Scientist: The target is a DUF4398 domain-containing protein: MLKEKTIRKFIGISVLTLSLLSGACASGTPPVAKISDVENAIVRARESTAMTYAPLDLKFAEEKLKEAKSLVAQKDYLSASQLLDEALIDAKLAEAKSRSEREKMQTAEMRESIDQMRKEIERKSQGQ

The starting nanobody, numbered sequentially rather than by an antibody scheme, is: QVQLVESGGGLVQAGGSLRLSCAASGFTISLNPAGWYRQAPGKEREFVAAISGSGSRTYYADSVKGRFTISRDNAKNTVYLQMNSLKPEDTAVYYCAVREYSPYNPYDGRDYWGQGTQVTVSS

Backbone model:
Amino acid sequence: MLKEKTIRKFIGISVLTLSLLSGACASGTPPVAKISDVENAIVRARESTAMTYAPLDLKFAEEKLKEAKSLVAQKDYLSASQLLDEALIDAKLAEAKSRSEREKMQTAEMRESIDQMRKEIERKSQGQ
Amino acid sequence: QVQLVESGGGLVQAGGSLRLSCAASGFTISLNPAGWYRQAPGKEREFVAAISGSGSRTYYADSVKGRFTISRDNAKNTVYLQMNSLKPEDTAVYYCAVREYSPYNPYDGRDYWGQGTQVTVSS
Repeated sequence: MLKEKTIRKFIGISVLTLSLLSGACASGTPPVAKISDVENAIVRARESTAMTYAPLDLKFAEEKLKEAKSLVAQKDYLSASQLLDEALIDAKLAEAKSRSEREKMQTAEMRESIDQMRKEIERKSQGQ
Repeated sequence: QVQLVESGGGLVQAGGSLRLSCAASGFTISLNPAGWYRQAPGKEREFVAAISGSGSRTYYADSVKGRFTISRDNAKNTVYLQMNSLKPEDTAVYYCAVREYSPYNPYDGRDYWGQGTQVTVSS
């Protein structure tokens, strides 16, 4: 009875230790494709003027990408992959918000230009 | 209507400390990322610090790392910037920014800005 209990505790400790060591090892492959996806999404967000219209979302994407690259260097691929998923969402949101705001501003400017042209046509007609 | 009100600025000697507050009204800040930016006269607005909606992630400009700490108190609907070891280079108007989440249109988002609070660090 004592020998069986001692053996079970020793086996349980060994299994837990092996599980912790396996969990501590950076298994799998570096998330290279996810890094590229986030980098491209950040480029698209910047091209959509996200520095003006969505600076917080863009900043979070950039900082998460930087942190994820540090995690890759430490071979913590699981944590890096999860952070890259978050960064991609932030970058895509920054792009979408910026496109929406730019479209609203362009519509307002176009409407104002049309109003100015109408006033100039009306002024010329009255001058006649 | 969303309002952001910064407070806690003022004149302080180099090496001193200030704590800035950004109180939000018109929405619940707890779900929204927030940040601090600053603008010195004749310079572009620059990033200082940011905090995620949950508070689990914080980011800092290299020039303030180790001296400034961003935090949030969701019960008070407020974001803070603790500024320690202040330098004359930290002199600027500090702006709070918060991303408002829209439950009706997630793409109709804006970053809202406060009016700013002046921080002046004398040598």

Colleague: All structures and binding changes here are computed, and none is confirmed by measurement.

Scientist: In the binder's CDR3, G109 grazes target K97 and E101. Does the G109->T candidate bind less well than the parent sequence?

Colleague: Yes, far less well in the prediction, with no reliable placement on the target. The loop may need glycine's small size or flexibility.

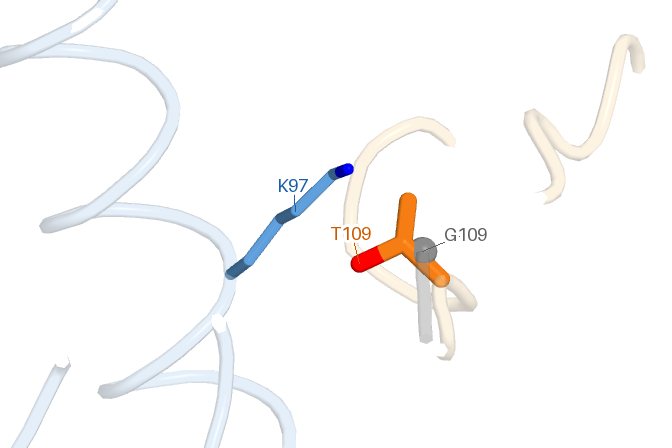
G109->T beside target K97, with the old residue gray, the new one orange and the target blue. In every panel, a dashed line is a polar contact in that particular model; some don't hold up in repeat predictions, and the text doesn't count them.

Scientist: CDR1's G35 brushes target L56, while CDR2's Y59 rests against target F60 and E63. Do G35->R and Y59->F undermine what the parent does well?

Colleague: Yes, predicted binding suffers badly, and the arrangement is uncertain. Arginine may crowd the interface, or the tyrosine hydroxyl may matter.

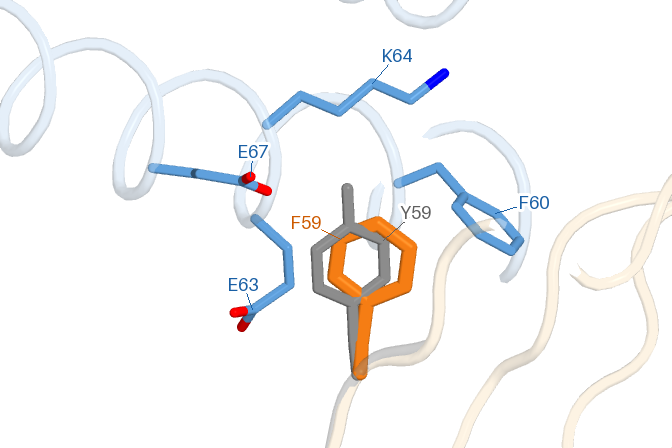
Y59->F, overlaid on the parent's pose, near target F60, E63, K64 and E67.

Scientist: CDR3's R99 forms a salt bridge with target D57 but sits near the positive K97. Might R99->W bind more poorly?

Colleague: Yes, much poorer binding is expected. No dependable complex emerges, but a bulky, neutral ring cannot keep that salt bridge, which probably outweighs any relief from repulsion.

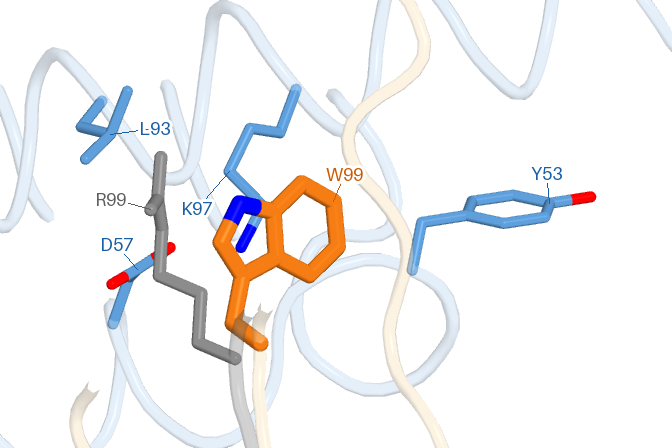
R99->W, overlaid on the parent's pose, near target Y53, D57, L93 and K97.

Scientist: Back to binder G35, beside target L56, and binder Y59, against F60 and E63. Could G35->Y with Y59->E weaken the interaction?

Colleague: Yes, it is predicted to weaken greatly, leaving the contacts unclear. Tyrosine may not fit at 35, and glutamate could repel target E63.

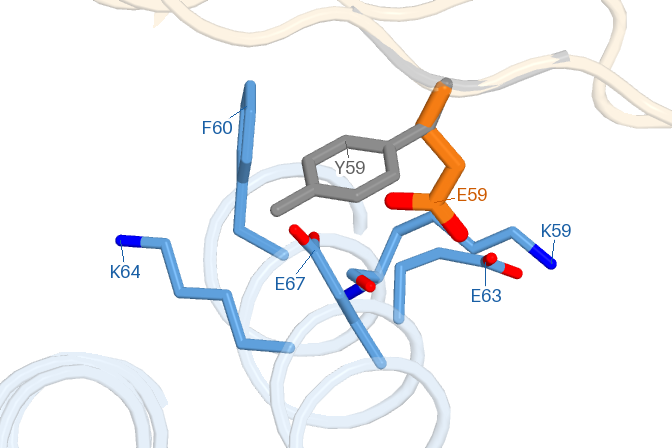
Y59->E, overlaid on the parent's pose, near target K59, F60, E63, K64 and E67.

Scientist: In CDR1, L31 has no consistent target contact and P33 leans on target F60. What do L31->G and P33->N do to binding?

Colleague: They strengthen predicted binding greatly, and this becomes the parent sequence. N33 still meets F60 and G31 has no steady partner, so the contacts don't explain the gain.

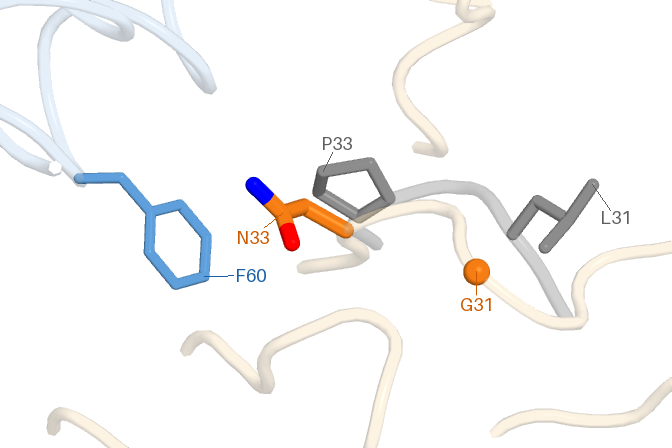
L31->G and P33->N with target F60.

Scientist: Binder N33 lies against target F60, and CDR3's R110 against target E101. Judge N33->Y with R110->K: does binding drop?

Colleague: No, modelled binding climbs, and both substitutions carry forward. Y33 contacts target L56, F60 and D90 and hydrogen-bonds to K64 and D90. K110 only skims target K97 and E101, and binder R99 loses its unfavorable closeness to K97. Tyrosine plausibly suits this partly hydrophobic, partly polar patch, though its contribution isn't isolated.

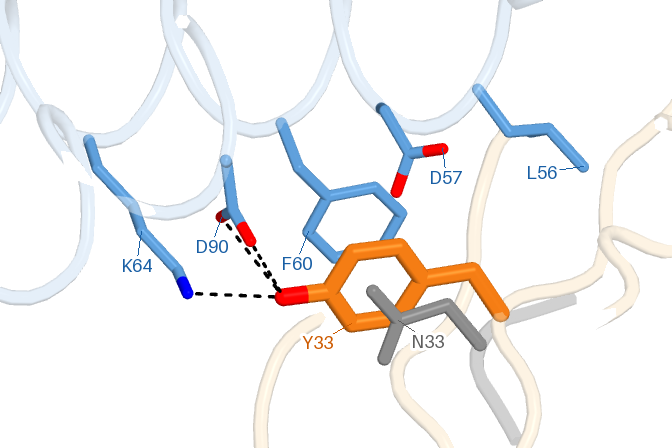
N33->Y among target L56, D57, F60, K64 and D90.

Scientist: Binder G35 grazes target L56, and CDR2's R57 pairs with target E67. Does a candidate with G35->D and R57->D bind less well?

Colleague: Yes, far less well by computation, with no trustworthy pose. Reversing the charge at 57 probably turns a salt bridge into repulsion, and D35 may add harm.

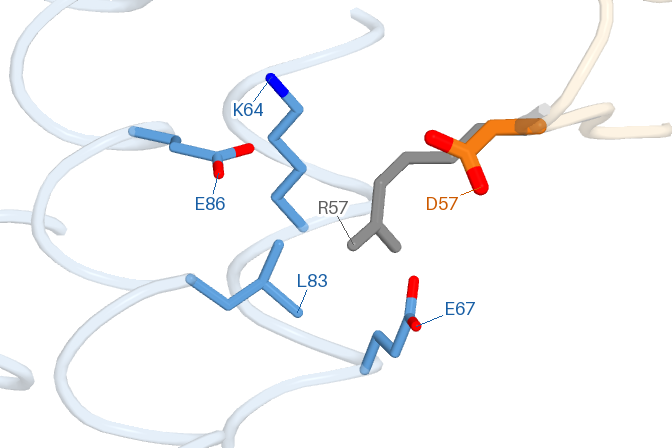
R57->D, overlaid on the parent's pose, near target K64, E67, L83 and E86.

Scientist: CDR2's I51 just reaches target F60, as binder G109 does K97. Do I51->V and G109->P undermine the parent's binding?

Colleague: Yes, severely, according to the prediction, which settles on no clear complex. Proline may distort CDR3, although valine's effect can't be separated.

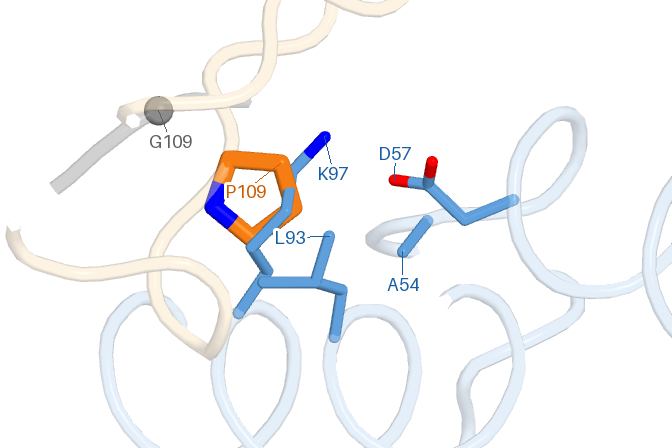
G109->P, overlaid on the parent's pose, near target A54, D57, L93 and K97.

Scientist: Binder R57 bridges to target E67, and CDR3's Y101 rests on target L93. Might R57->N with Y101->E bind more poorly?

Colleague: Yes, far poorer binding is expected, and the geometry is unresolved. Losing the salt bridge could hurt, as could replacing a ring with a charge beside leucine.

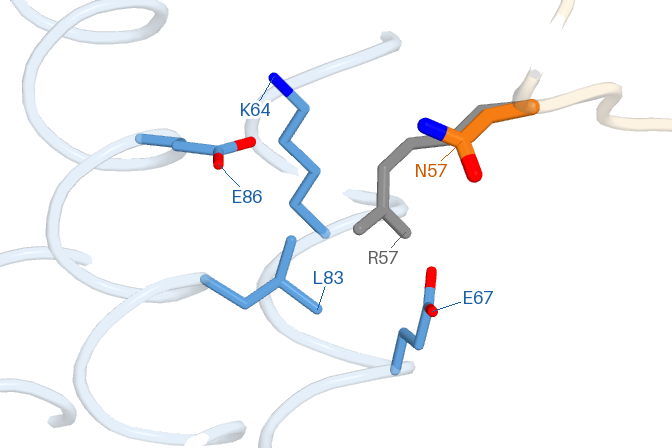
R57->N, overlaid on the parent's pose, near target K64, E67, L83 and E86.

Scientist: Binder G35 and G109 lightly touch target L56 and K97, respectively. Could G35->L with G109->S weaken the interaction?

Colleague: Yes, a large loss is predicted, without a convincing placement. One or both sites may lack room for a side chain.

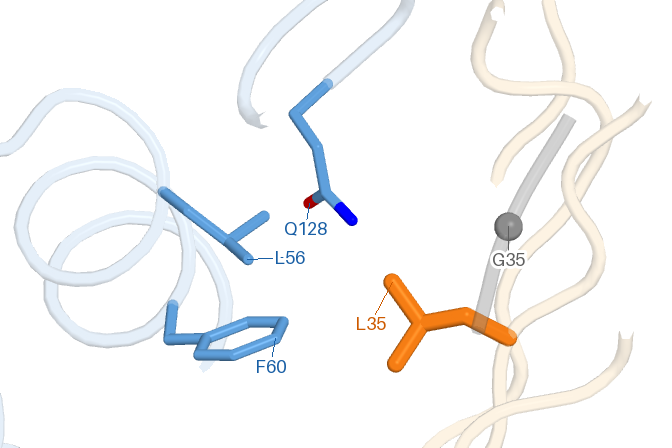
G35->L with target L56, F60 and Q128.

Scientist: Binder I51 skims target F60, and binder K110 skims K97 and E101. What do I51->A and K110->Q do?

Colleague: They weaken computed binding sharply and leave the pose in doubt. Such faint contacts hardly explain that; perhaps isoleucine supports CDR2 from within, or the charge at 110 helps.

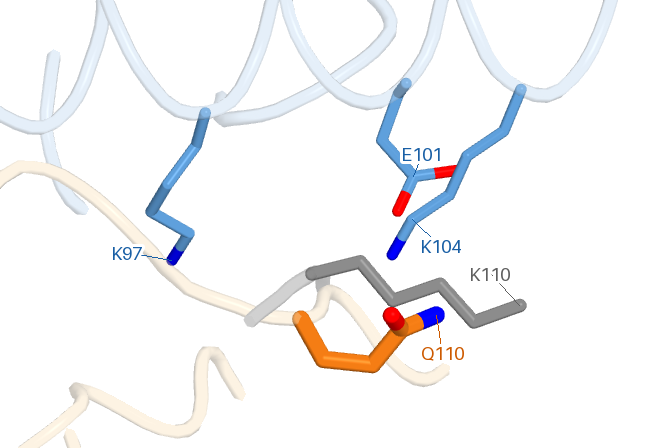
K110->Q, overlaid on the parent's pose, near target K97, E101 and K104.

Scientist: CDR3's D111 touches target P55 and forms a salt bridge with K97, but lies near the negative D57. Judge D111->Y: does binding drop?

Colleague: No, predicted binding rises, and Y111 joins the parent sequence. It nestles against target A54, P55, L56 and K97, hydrogen-bonding to the backbone of A54, L56 and D57 and to D57's side chain. Binder Y37 gains packing against P55 and L56, and binder R99 against D57. The closer fit and reduced repulsion probably repay the lost salt bridge.

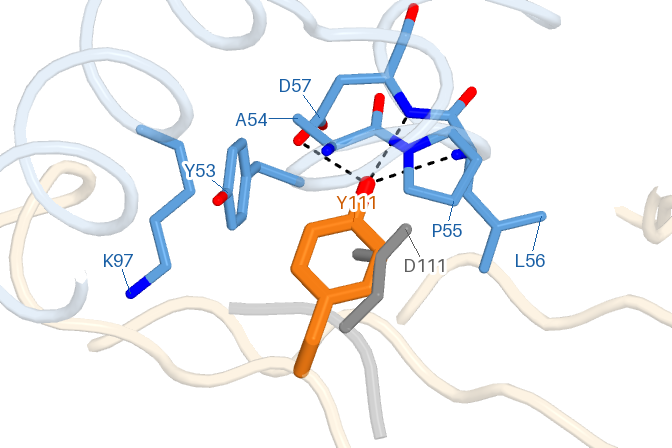
D111->Y among target Y53, A54, P55, L56, D57 and K97.

Scientist: Binder Y33 covers target L56, F60 and D90, hydrogen-bonding to K64 and D90. Binder Y59 meets F60 and E63 and hydrogen-bonds to E67. Does Y33->R with Y59->R bind less well?

Colleague: Yes, far less well in the model, despite new salt bridges from R33 to target D57 and D90 and from R59 to E63 and E67. R33 still touches L56 and F60 but approaches the positive K64, while R59 loses F60. Charge pairing seems a poor replacement for aromatic packing here.

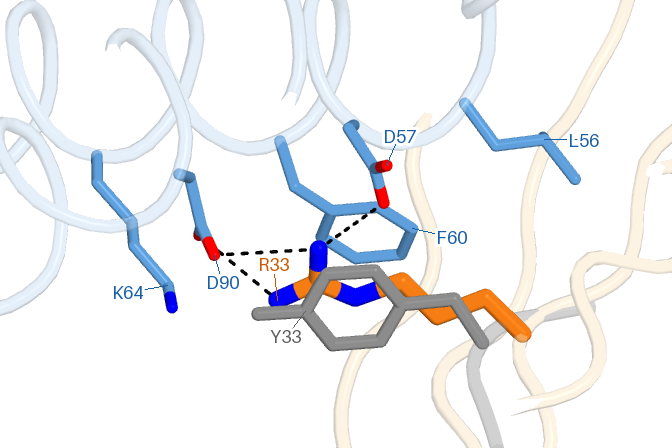
Y33->R among target L56, D57, F60, K64 and D90.

Scientist: CDR2's S52 sits against target F60. Does S52->L undermine the parent's binding?

Colleague: Yes, the predicted loss is large. Leucine reaches target K64 as well as F60, but binder Y101 loses its hydrogen bond to target D57. The extra bulk may shift the whole interface.

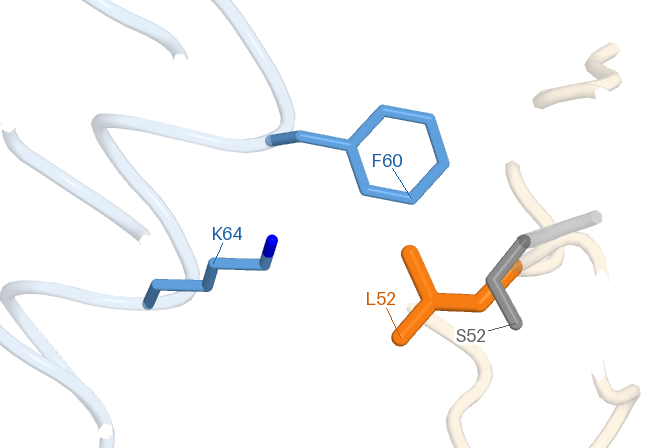
S52->L beside target F60 and K64.

Scientist: CDR3's Y107 lies on target L93 and A96. Might Y107->E bind more poorly?

Colleague: No, similar binding is expected, and the parent stays unchanged. E107 keeps the A96 contact, while binder P106 picks up L93, possibly compensating for the missing ring.

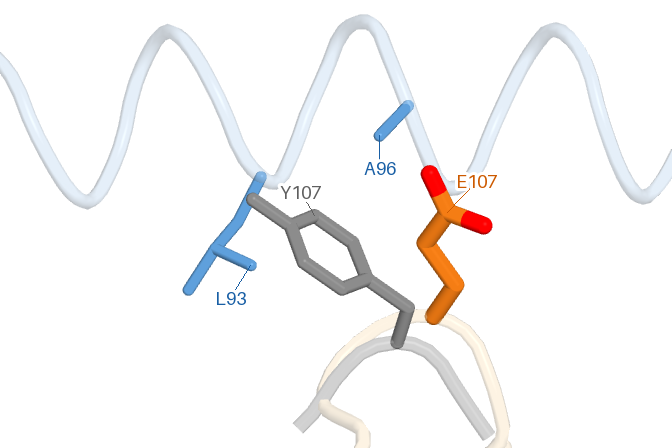
Y107->E beside target L93 and A96.

Scientist: Binder K110 now only brushes target K97. Could the reversal K110->R weaken the interaction?

Colleague: Unlikely; predicted binding stays similar, and the parent keeps lysine. Arginine makes the same faint contact. This suggests that Y33 drove the gain when it arrived with K110.

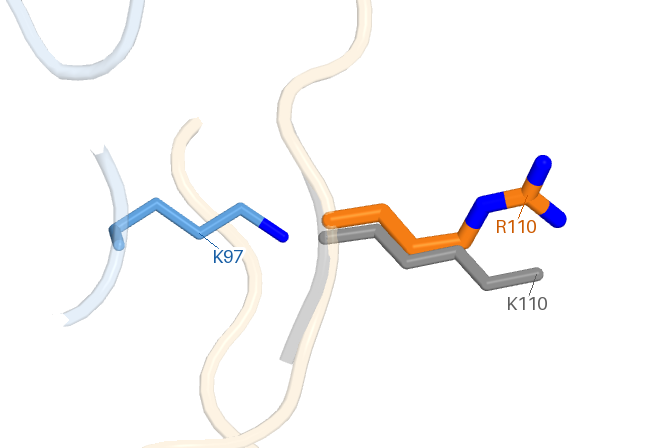
K110->R beside target K97.

Scientist: Which design comes out best overall?

Colleague: The one carrying L31->G, P33->Y, R110->K and D111->Y. It has a confidently modelled interface and is predicted to bind far better than the start: QVQLVESGGGLVQAGGSLRLSCAASGFTISGNYAGWYRQAPGKEREFVAAISGSGSRTYYADSVKGRFTISRDNAKNTVYLQMNSLKPEDTAVYYCAVREYSPYNPYDGKYYWGQGTQVTVSS

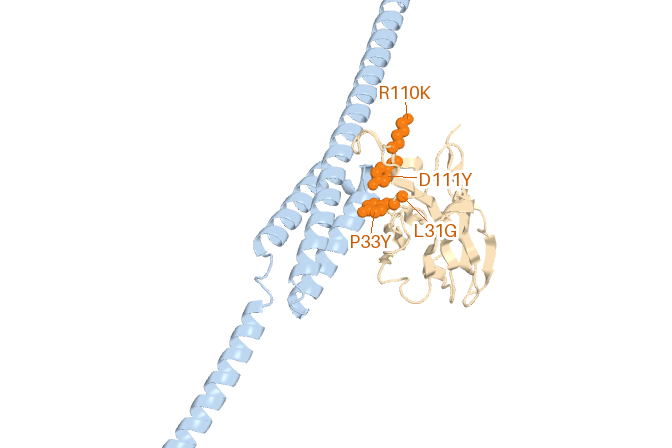
The final complex, with the target pale blue, the binder pale orange and side chains that differ from the start as orange spheres.

Scientist: What does this target want from a binder?

Colleague: The predictions favor tyrosines that both pack and hydrogen-bond: binder Y33 and Y59 around target F60, and binder Y111 along target A54 to D57, supported by framework Y37. They also favor keeping binder R99 opposite target D57, and probably R57 opposite E67. Binder position 110 accepts lysine or arginine, and 107 tolerates glutamate.

They favor small residues at binder 52 and 109, and probably glycine at 35 and isoleucine at 51, though those two change only alongside other substitutions. They argue against adding bulk at the small sites, placing acids opposite target E63 and E67, or trading both tyrosines around F60 for arginines.